# Shaping a minibinder against SaeR

An aspartate on a loop of the response regulator SaeR, from Thiotrichaceae, faces aromatic, basic and acidic side chains of a 71-residue minibinder all at once. Elsewhere in the site, the target offers a hydrophobic patch and exposed backbone.

Target sequence: MERQYRLLIIDDEDAILDPYQAFFRKRKFHVDTAHNGKEGLEKLHQDEFDVAIVDIAMPVMDGISMIRAAREAGIDTDFILLTGHGGEKEAVEALNLHVEAWFYKHEIELPELLEKVQEFAEGMPLDEVRRVLSVIPEGEPV

Starting binder: SIEEVKEMVKGSPFKLRVYLAFSDMYKQGKSEHDLFNLKKHIKKKLDLSEQELKDLEEVYDFAVDLFFYNQ

Here is the predicted structure of the unmutated complex.
């Protein structure tokens, strides 16, 4: 039984936000949105999200600046960057901020983006986390 | 700096287990990003207390500094 993943979409264009929100909500995600980096950062402080899809070029506060501020505040949400053009310099900066992926906004299709969002939201299986910590599984003899 | 490690984890089995997991990853040649992801998955998959969350972040910061910035 799948748990509901929590997704934040941060982009200043309703032409992106509206169809993305509808697409992910139809697939049972809890979806919230923000129109700039400041609003996005406020929501990251207020709620927990499994993944955030972040546009780089936004008014008020750009995507890289928002992610940097989030990391400095101890927020370790999985970030996926979208860019409308170029973005190679931003991609290099994103590596130092532990961003999971970046894509060109107009090249990635929503089904492909869904697969990436689901992959990152699920993360490492619980049994692997327990094995890495050498935690005794519940119900096992000592 | 074995003494620094001992002081960091002193009296806390949770801190010790987390430190050893990060140390094992480092010995395997894993990157700083890999440690970040392990920390994230521990937070996401385990029901940690508020104190355990603070301890996890503290050990992570200590391990990253020790392994990648303070040799």
């Amino acid at each position: 039984m799948e748990r509901q993943y929590r997704l934040l979409i941060i982009d200043d264009e309703d032409a992106i936000l509206d169809p993305y929100q509808a697409f992910f909500r139809k697939r049972k995600f809890h979806v919230d949105t923000a129109h700039n980096g400041k609003e996005g950062l406020e929501k990251l402080h207020q709620d927990e999200f499994d993944v955030a899809i972040v546009d780089i070029a936004m008014p008020v506060m750009d995507g890289i600046s928002m992610i940097r501020a989030a990391r400095e505040a101890g927020i370790d949400t999985d970030f996926i960057l979208l860019t409308g053009h170029g973005g190679e310099k931003e991609a290099v900066e994103a590596l130092n901020l532990h961003v999971e992926a970046w894509f060109y906004k107009h090249e990635i299709e929503l089904p492909e983006l869904l697969e990436k969002v689901q992959e990152f939201a699920e993360g490492m299986p619980l049994d692997e986390v327990r094995r890495v910590l050498s935690v005794i599984p519940e119900g096992e003899p000592v | 700096s074995i003494e620094e490690v001992k002081e960091m984890v002193k009296g806390s089995p949770f801190k010790l287990r987390v430190y050893l997991a990060f140390s094992d990853m480092y010995k395997q040649g894993k990157s700083e990003h890999d440690l970040f992801n392990l920390k994230k998955h521990i937070k996401k998959k385990l029901d940690l207390s508020e104190q355990e969350l603070k301890d996890l972040e503290e050990v992570y910061d200590f391990a990253v500094d020790l392994f990648f910035y303070n040799q």

All structures and effects described here come from computation, not experiment. Each design modifies the best design so far and is compared with it. Changed residues belong to the binder, and the partners they touch, including that aspartate, Asp76, belong to the target.

## Helix 3 and its neighbors

Design 1 combines Lys43Pro and Glu57Gln. Lys43, in helix 3, forms a salt bridge with Asp76, while Glu57, in helix 4, holds a like charge near it. The modeled complex suggests that the pair loosens binding, and no reliable pose emerges. Proline cannot form the bridge and may also distort the helix.

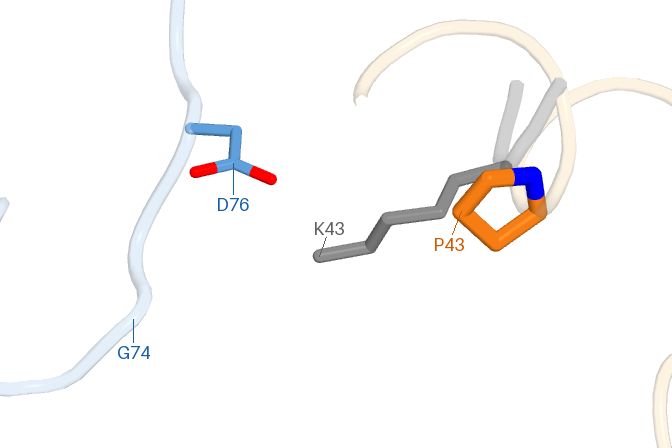
Lys43Pro near target Gly74 and Asp76, with the old side chain gray, the new one orange and target residues blue. The close-ups each come from a single predicted structure, whose polar contacts are dashed; a bond that most other predictions lack is treated as absent in the text.

Design 2 makes Glu32Asn, Phe36Ser, His41Phe and Lys43Arg. Glu32 touches His98; Phe36 rests against Arg71, Asp76 and His98; His41 meets Gly123 and Met124; Lys43 pairs with Asp76. Predicted binding is impaired, and the binder's placement is uncertain. Losing the ring at position 36 is one possible cause.

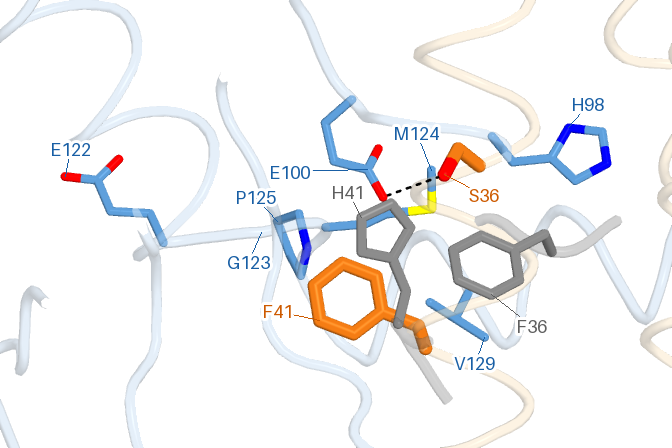
His41Phe and Phe36Ser, with target His98, Gly123 and Met124.

Design 3 carries Arg17Gln and Ala21Glu in helix 2, with Leu38Phe and Lys45Arg. Arg17 grazes Leu133 through Val135, Ala21 touches Val132, and Leu38 contacts Met124 and Val132. Lys45 hydrogen-bonds to the backbone of Glu122 and Met124, pairs with Glu122 and lies against Val129. The expected affinity falls far short of the starting design's, with no dependable pose. Added charge and bulk may suit the hydrophobic patch poorly.

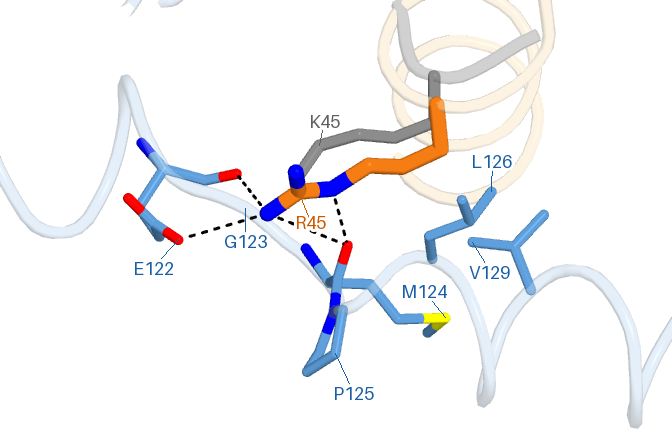
Lys45Arg beside target Glu122, Met124 and Val129.

Design 4 introduces Val18Ala, His33Tyr, Asn37His and Ile42Val. Ile42 sits against Leu133, which Val18 skims; His33 hydrogen-bonds to His98, and Asn37 brushes Glu100. This variant is predicted to bind far worse and cannot be placed reliably. Reduced cover of Leu133 or a disrupted His98 bond could be responsible.

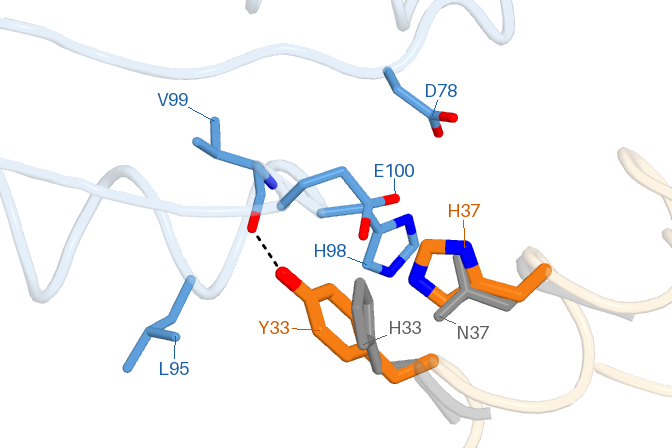
His33Tyr and Asn37His near target His98 and Glu100.

Design 5 makes Val18Met near Leu133, Phe36Tyr against Arg71, Asp76 and His98, and His41Asn against Gly123 and Met124. The resulting binder is a comparable hit in the model, so the starting design stays. Met18 now nestles against Leu133, Tyr36 hydrogen-bonds to Arg71 and Asp76, and Asn41 bonds to the Met124 backbone. The new hydrogen bonds may only repay the cost of displacing water.

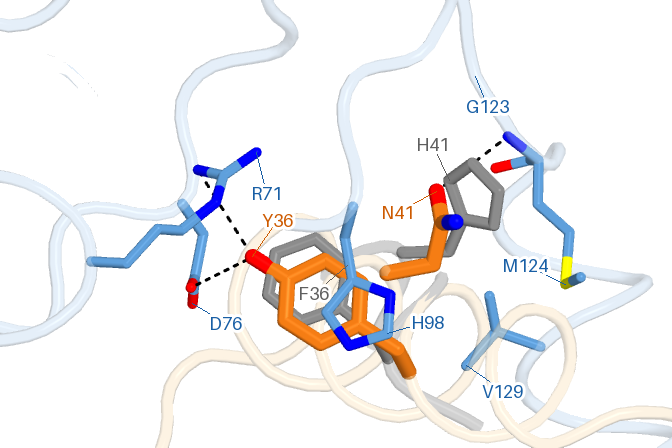
Phe36Tyr and His41Asn, with target Arg71, Asp76, His98 and Met124.

## Around the acidic patch

Design 6 pairs Lys40His with Lys45Arg. Lys40 lies across Asp76 and Asp78 and forms salt bridges with Asp78 and Glu100; Lys45 engages Glu122, Met124 and Val129. Modeling suggests looser binding, without a settled pose. Histidine is shorter than lysine and mostly neutral, while arginine may fit the backbone site less well.

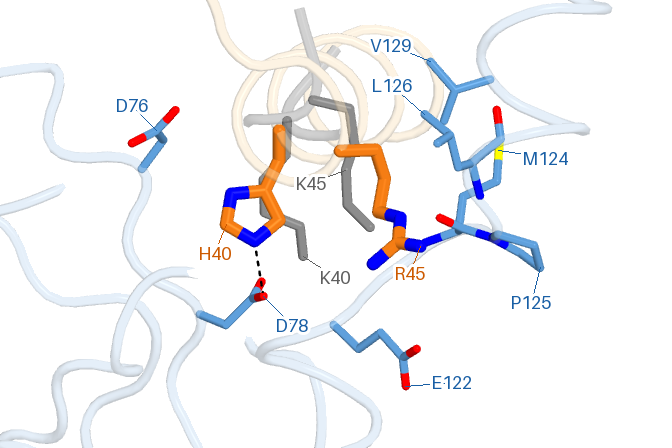
Lys45Arg and Lys40His, with target Asp76, Asp78, Glu122 and Met124.

Design 7 makes His33Ser, Lys39Arg and Lys40Ala, replacing the partner of His98, a light contact with Asp76, and the bridge to Asp78 and Glu100, respectively. Computed binding is greatly impaired. No trustworthy pose shows why, but serine and alanine probably leave the former partners unattended.

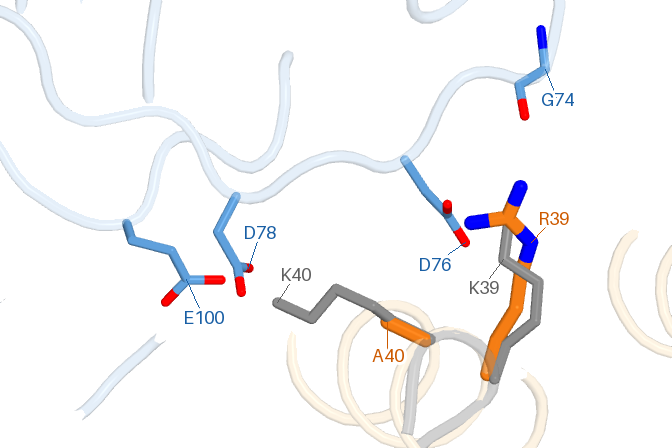
Lys40Ala and Lys39Arg laid onto the earlier design's pose, near target Asp76, Asp78 and Glu100.

Design 8 changes helix 4 with Glu57Arg and Tyr60Phe. Glu57 lies near Asp76, and Tyr60 just reaches His98. The predicted affinity roughly equals that of the best design so far, and neither change is kept. Arg57 grazes Gly74, Phe60 has no lasting contact, and binder Lys40 no longer rests on Asp76. The repulsion at position 57 appears to cost little.

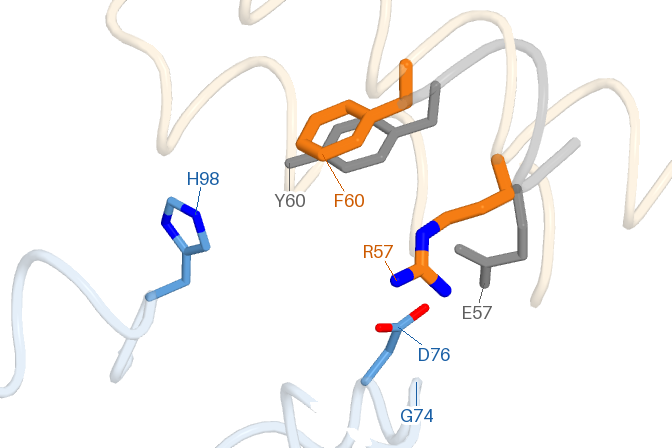
Glu57Arg and Tyr60Phe, with target Gly74, Asp76 and His98.

Design 9 combines Lys39Met, at the fringe of Asp76, with Lys40Glu, at the bridge to Asp78 and Glu100. The variant is expected to bind far worse, and its pose is unresolved. A carboxylate facing these acidic residues is likely to be repelled.

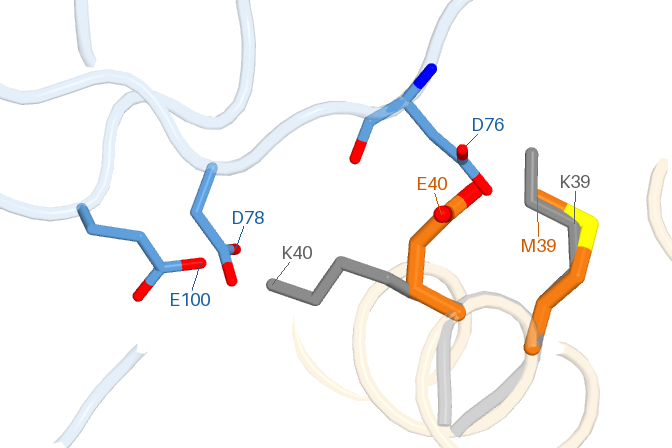
Lys40Glu and Lys39Met laid onto the earlier design's pose, beside target Asp76, Asp78 and Glu100.

## The packing surfaces of helices 2 and 3

Design 10 makes Phe36Trp and Leu38Met. Phe36 contacts Arg71, Asp76 and His98, and Leu38 contacts Met124 and Val132. This binder is a stronger predicted hit, and both changes carry forward. The new residues keep the same partners, so a broader ring or a more flexible chain may simply fit better. Binder His33 also gains contact with Glu100, while binder Lys40 loses its Glu100 bridge and its packing against Asp78.

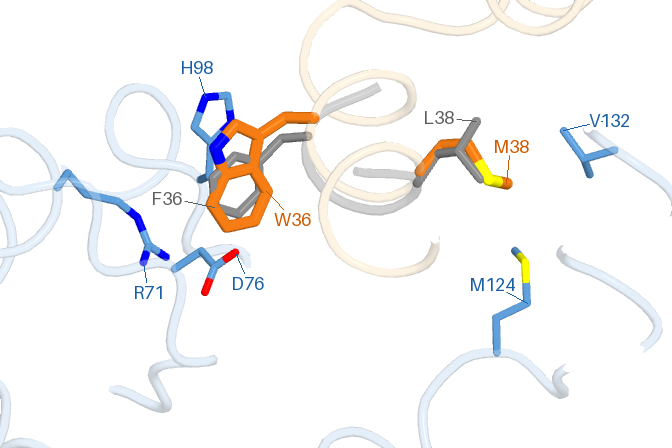
Phe36Trp and Leu38Met, with target Arg71, Asp76, His98, Met124 and Val132.

Design 11 introduces Arg17Gln and Leu20Asn. Arg17 only skims Leu133 and Val135, and Leu20 has no regular partner. The modeled complex suggests tighter binding, and both changes are kept. Gln17 lies against Leu133 and hydrogen-bonds to its backbone, Asn20 meets Pro137, and binder Tyr26 and Lys27 reach the target's tail. Closer engagement along helix 2 plausibly explains the gain.

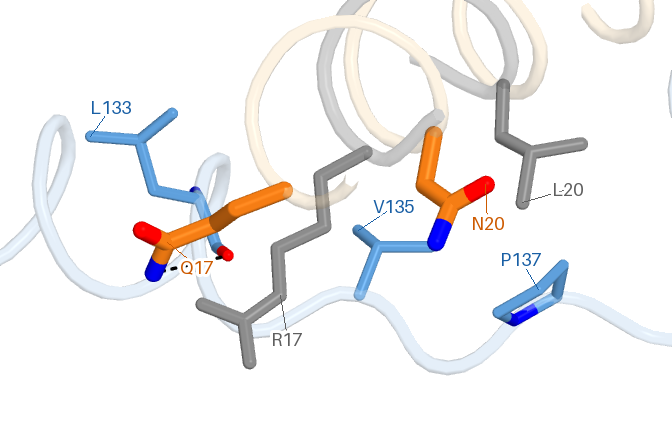
Arg17Gln and Leu20Asn beside target Leu133, Val135 and Pro137.

Design 12 pairs Ile42Ala with Leu66Phe. Ile42 presses against Leu133, while Leu66, in helix 4, brushes Val142. Binding is sharply impaired in the model. Ala42 hardly reaches Val129 and Leu133, Phe66 has no stable contact, and binder Asn20, Asp24 and Tyr26 lose packing. The missing hydrophobic bulk at position 42 is the likelier cause.

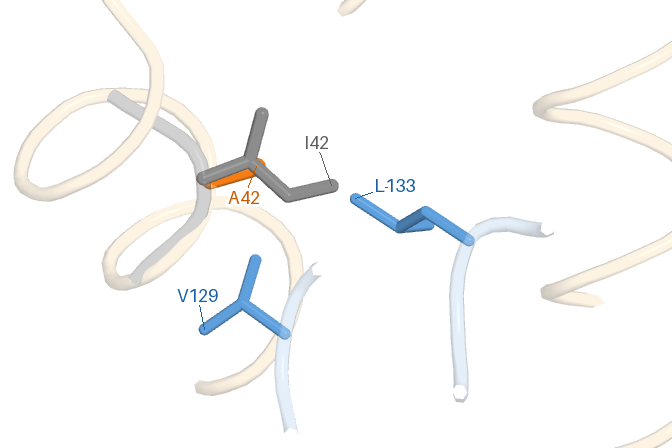
Ile42Ala beside target Val129 and Leu133.

Design 13 makes Val9Ala, His41Asn and Leu66Glu. Val9, in helix 1, lies outside the interface, His41 touches Gly123 and Met124, and Leu66 grazes Val142. The computed affinity exceeds that of the best design so far, and all three changes are adopted. Asn41 bonds to the Met124 backbone, Ala9 and Glu66 have no steady partners, and binder Tyr26 and Lys27 release the tail. The new bond may help, although design 5 also had it and gained nothing overall.

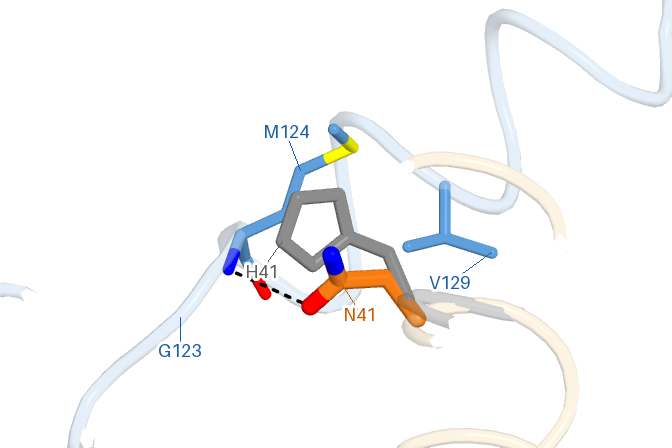
His41Asn with target Gly123, Met124 and Val129.

## The rim and center of the interface

Design 14 combines Ile2Phe with Lys40Glu. Ile2 has no regular partner, whereas Lys40 touches Asp76 and bridges to Asp78. The variant is predicted to bind far worse. Phe2 stays off the target, and Glu40 loses the bridge and puts negative charge beside Asp76. Binder Lys44 trades its Ala121 backbone bond for a bridge to Asp78. As in design 9, repulsion is a likely explanation.

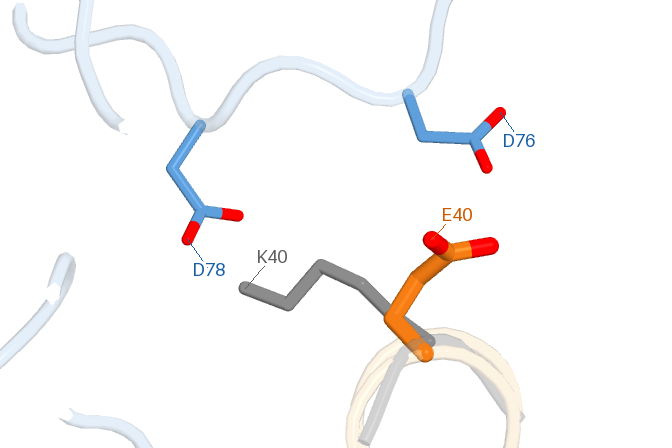
Lys40Glu beside target Asp76 and Asp78.

Design 15 makes Ile2Arg and Lys6Arg in helix 1, with Leu56Ala and Asp61Lys in helix 4, all at positions without lasting target contact. The model rates this binder a stronger hit, and all four changes carry forward. Of the new residues only Arg2 reaches the target, grazing Glu140, while binder Lys39 gains a salt bridge with Asp76. A more positive binder may better complement this acidic target, but the contacts do not settle the cause.

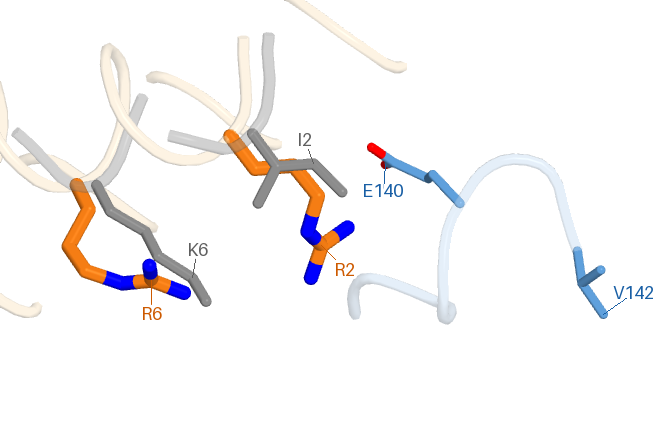
Ile2Arg and Lys6Arg, with target Glu140 and Val142.

Design 16 introduces Arg2Lys and Gln17Phe. Arg2 brushes Glu140, and Gln17 bonds to the Leu133 backbone. The modeled complex suggests that these changes loosen binding. Lys2 makes no steady contact, and Phe17 only skims Leu133 and Val135. Its side chain cannot supply the hydrogen bond, which probably contributes.

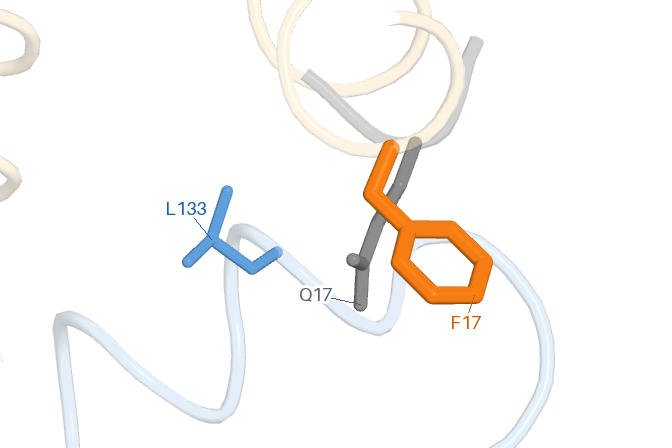
Gln17Phe beside target Leu133.

Design 17 makes Arg2Leu, Gln17Arg, Asn20Leu and Met38Leu. Arg2 grazes Glu140, Gln17 bonds to Leu133, Asn20 touches Pro137, and Met38 contacts Met124 and Val132. Predicted binding is impaired. Leu2 meets Val142, Leu20 shifts to Ile136, Leu38 keeps the same partners, and Arg17 touches Leu133 without the hydrogen bond. The new packing apparently does not make up for what is lost.

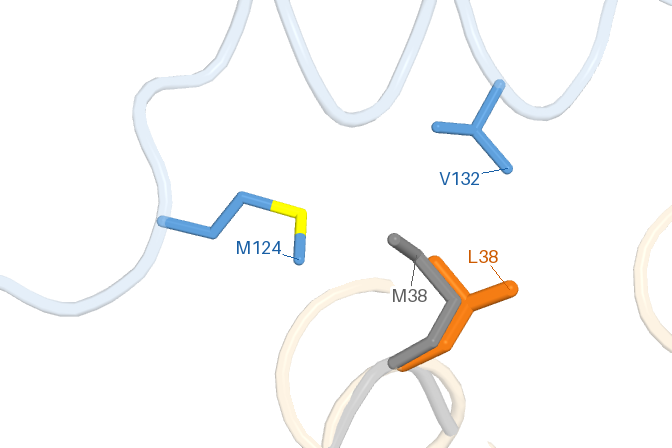
Met38Leu with target Met124 and Val132.

Design 18 carries Gln17Glu, Met25Phe, Glu32Ser and Trp36His. Gln17 bonds to Leu133, Met25 rests on Val132, Glu32 brushes His98, and Trp36 spans Arg71, Asp76 and His98. The expected affinity trails far behind that of the best design so far, and no reliable pose is found. A smaller ring at position 36 or crowding at Val132 might contribute.

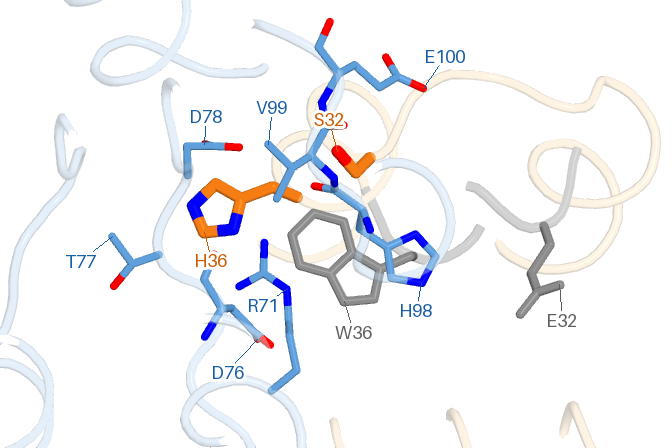
Trp36His and Glu32Ser laid onto the earlier design's pose, near target Arg71, Asp76 and His98.

## The whole interface

Design 15 is the best overall, with a well-defined modeled interface and far better predicted binding than the starting design.

Final binder: SREEVREMAKGSPFKLQVYNAFSDMYKQGKSEHDLWNMKKNIKKKLDLSEQELKDAEEVYKFAVDEFFYNQ

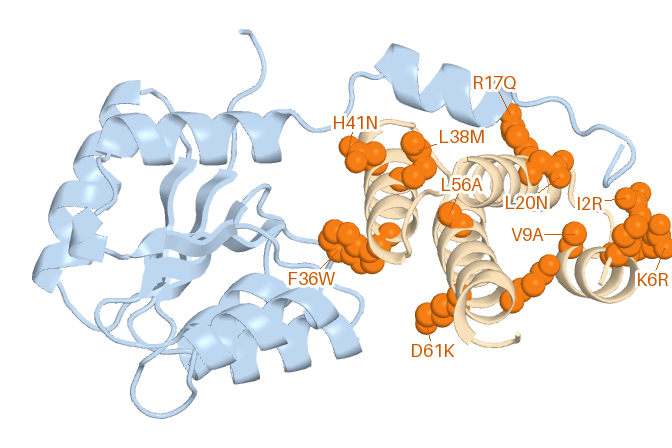
The final complex, with the target pale blue, the binder pale orange and side chains that differ from the start as orange spheres.

The predictions favor an interface carried by binder helix 3 and supported by helix 2, although changes come in groups and individual preferences remain inferences. Lysines at positions 39, 40 and 43 complement target Asp76 and Asp78. A large aromatic at 36 covers target Arg71, Asp76 and His98, and histidine at 33 bonds to His98 and Glu100. Binder Ala21, Met25, Met38 and Ile42 supply nonpolar surface for target Met124, Val132 and Leu133, while binder Gln17, Asn41, Lys44 and Lys45 offer hydrogen bonds to exposed target backbone.

The predictions disfavor replacing binder Lys40, notably with glutamate or alanine, shrinking positions 36 or 42, giving up the backbone bond at 17, and putting proline at 43 in helix 3.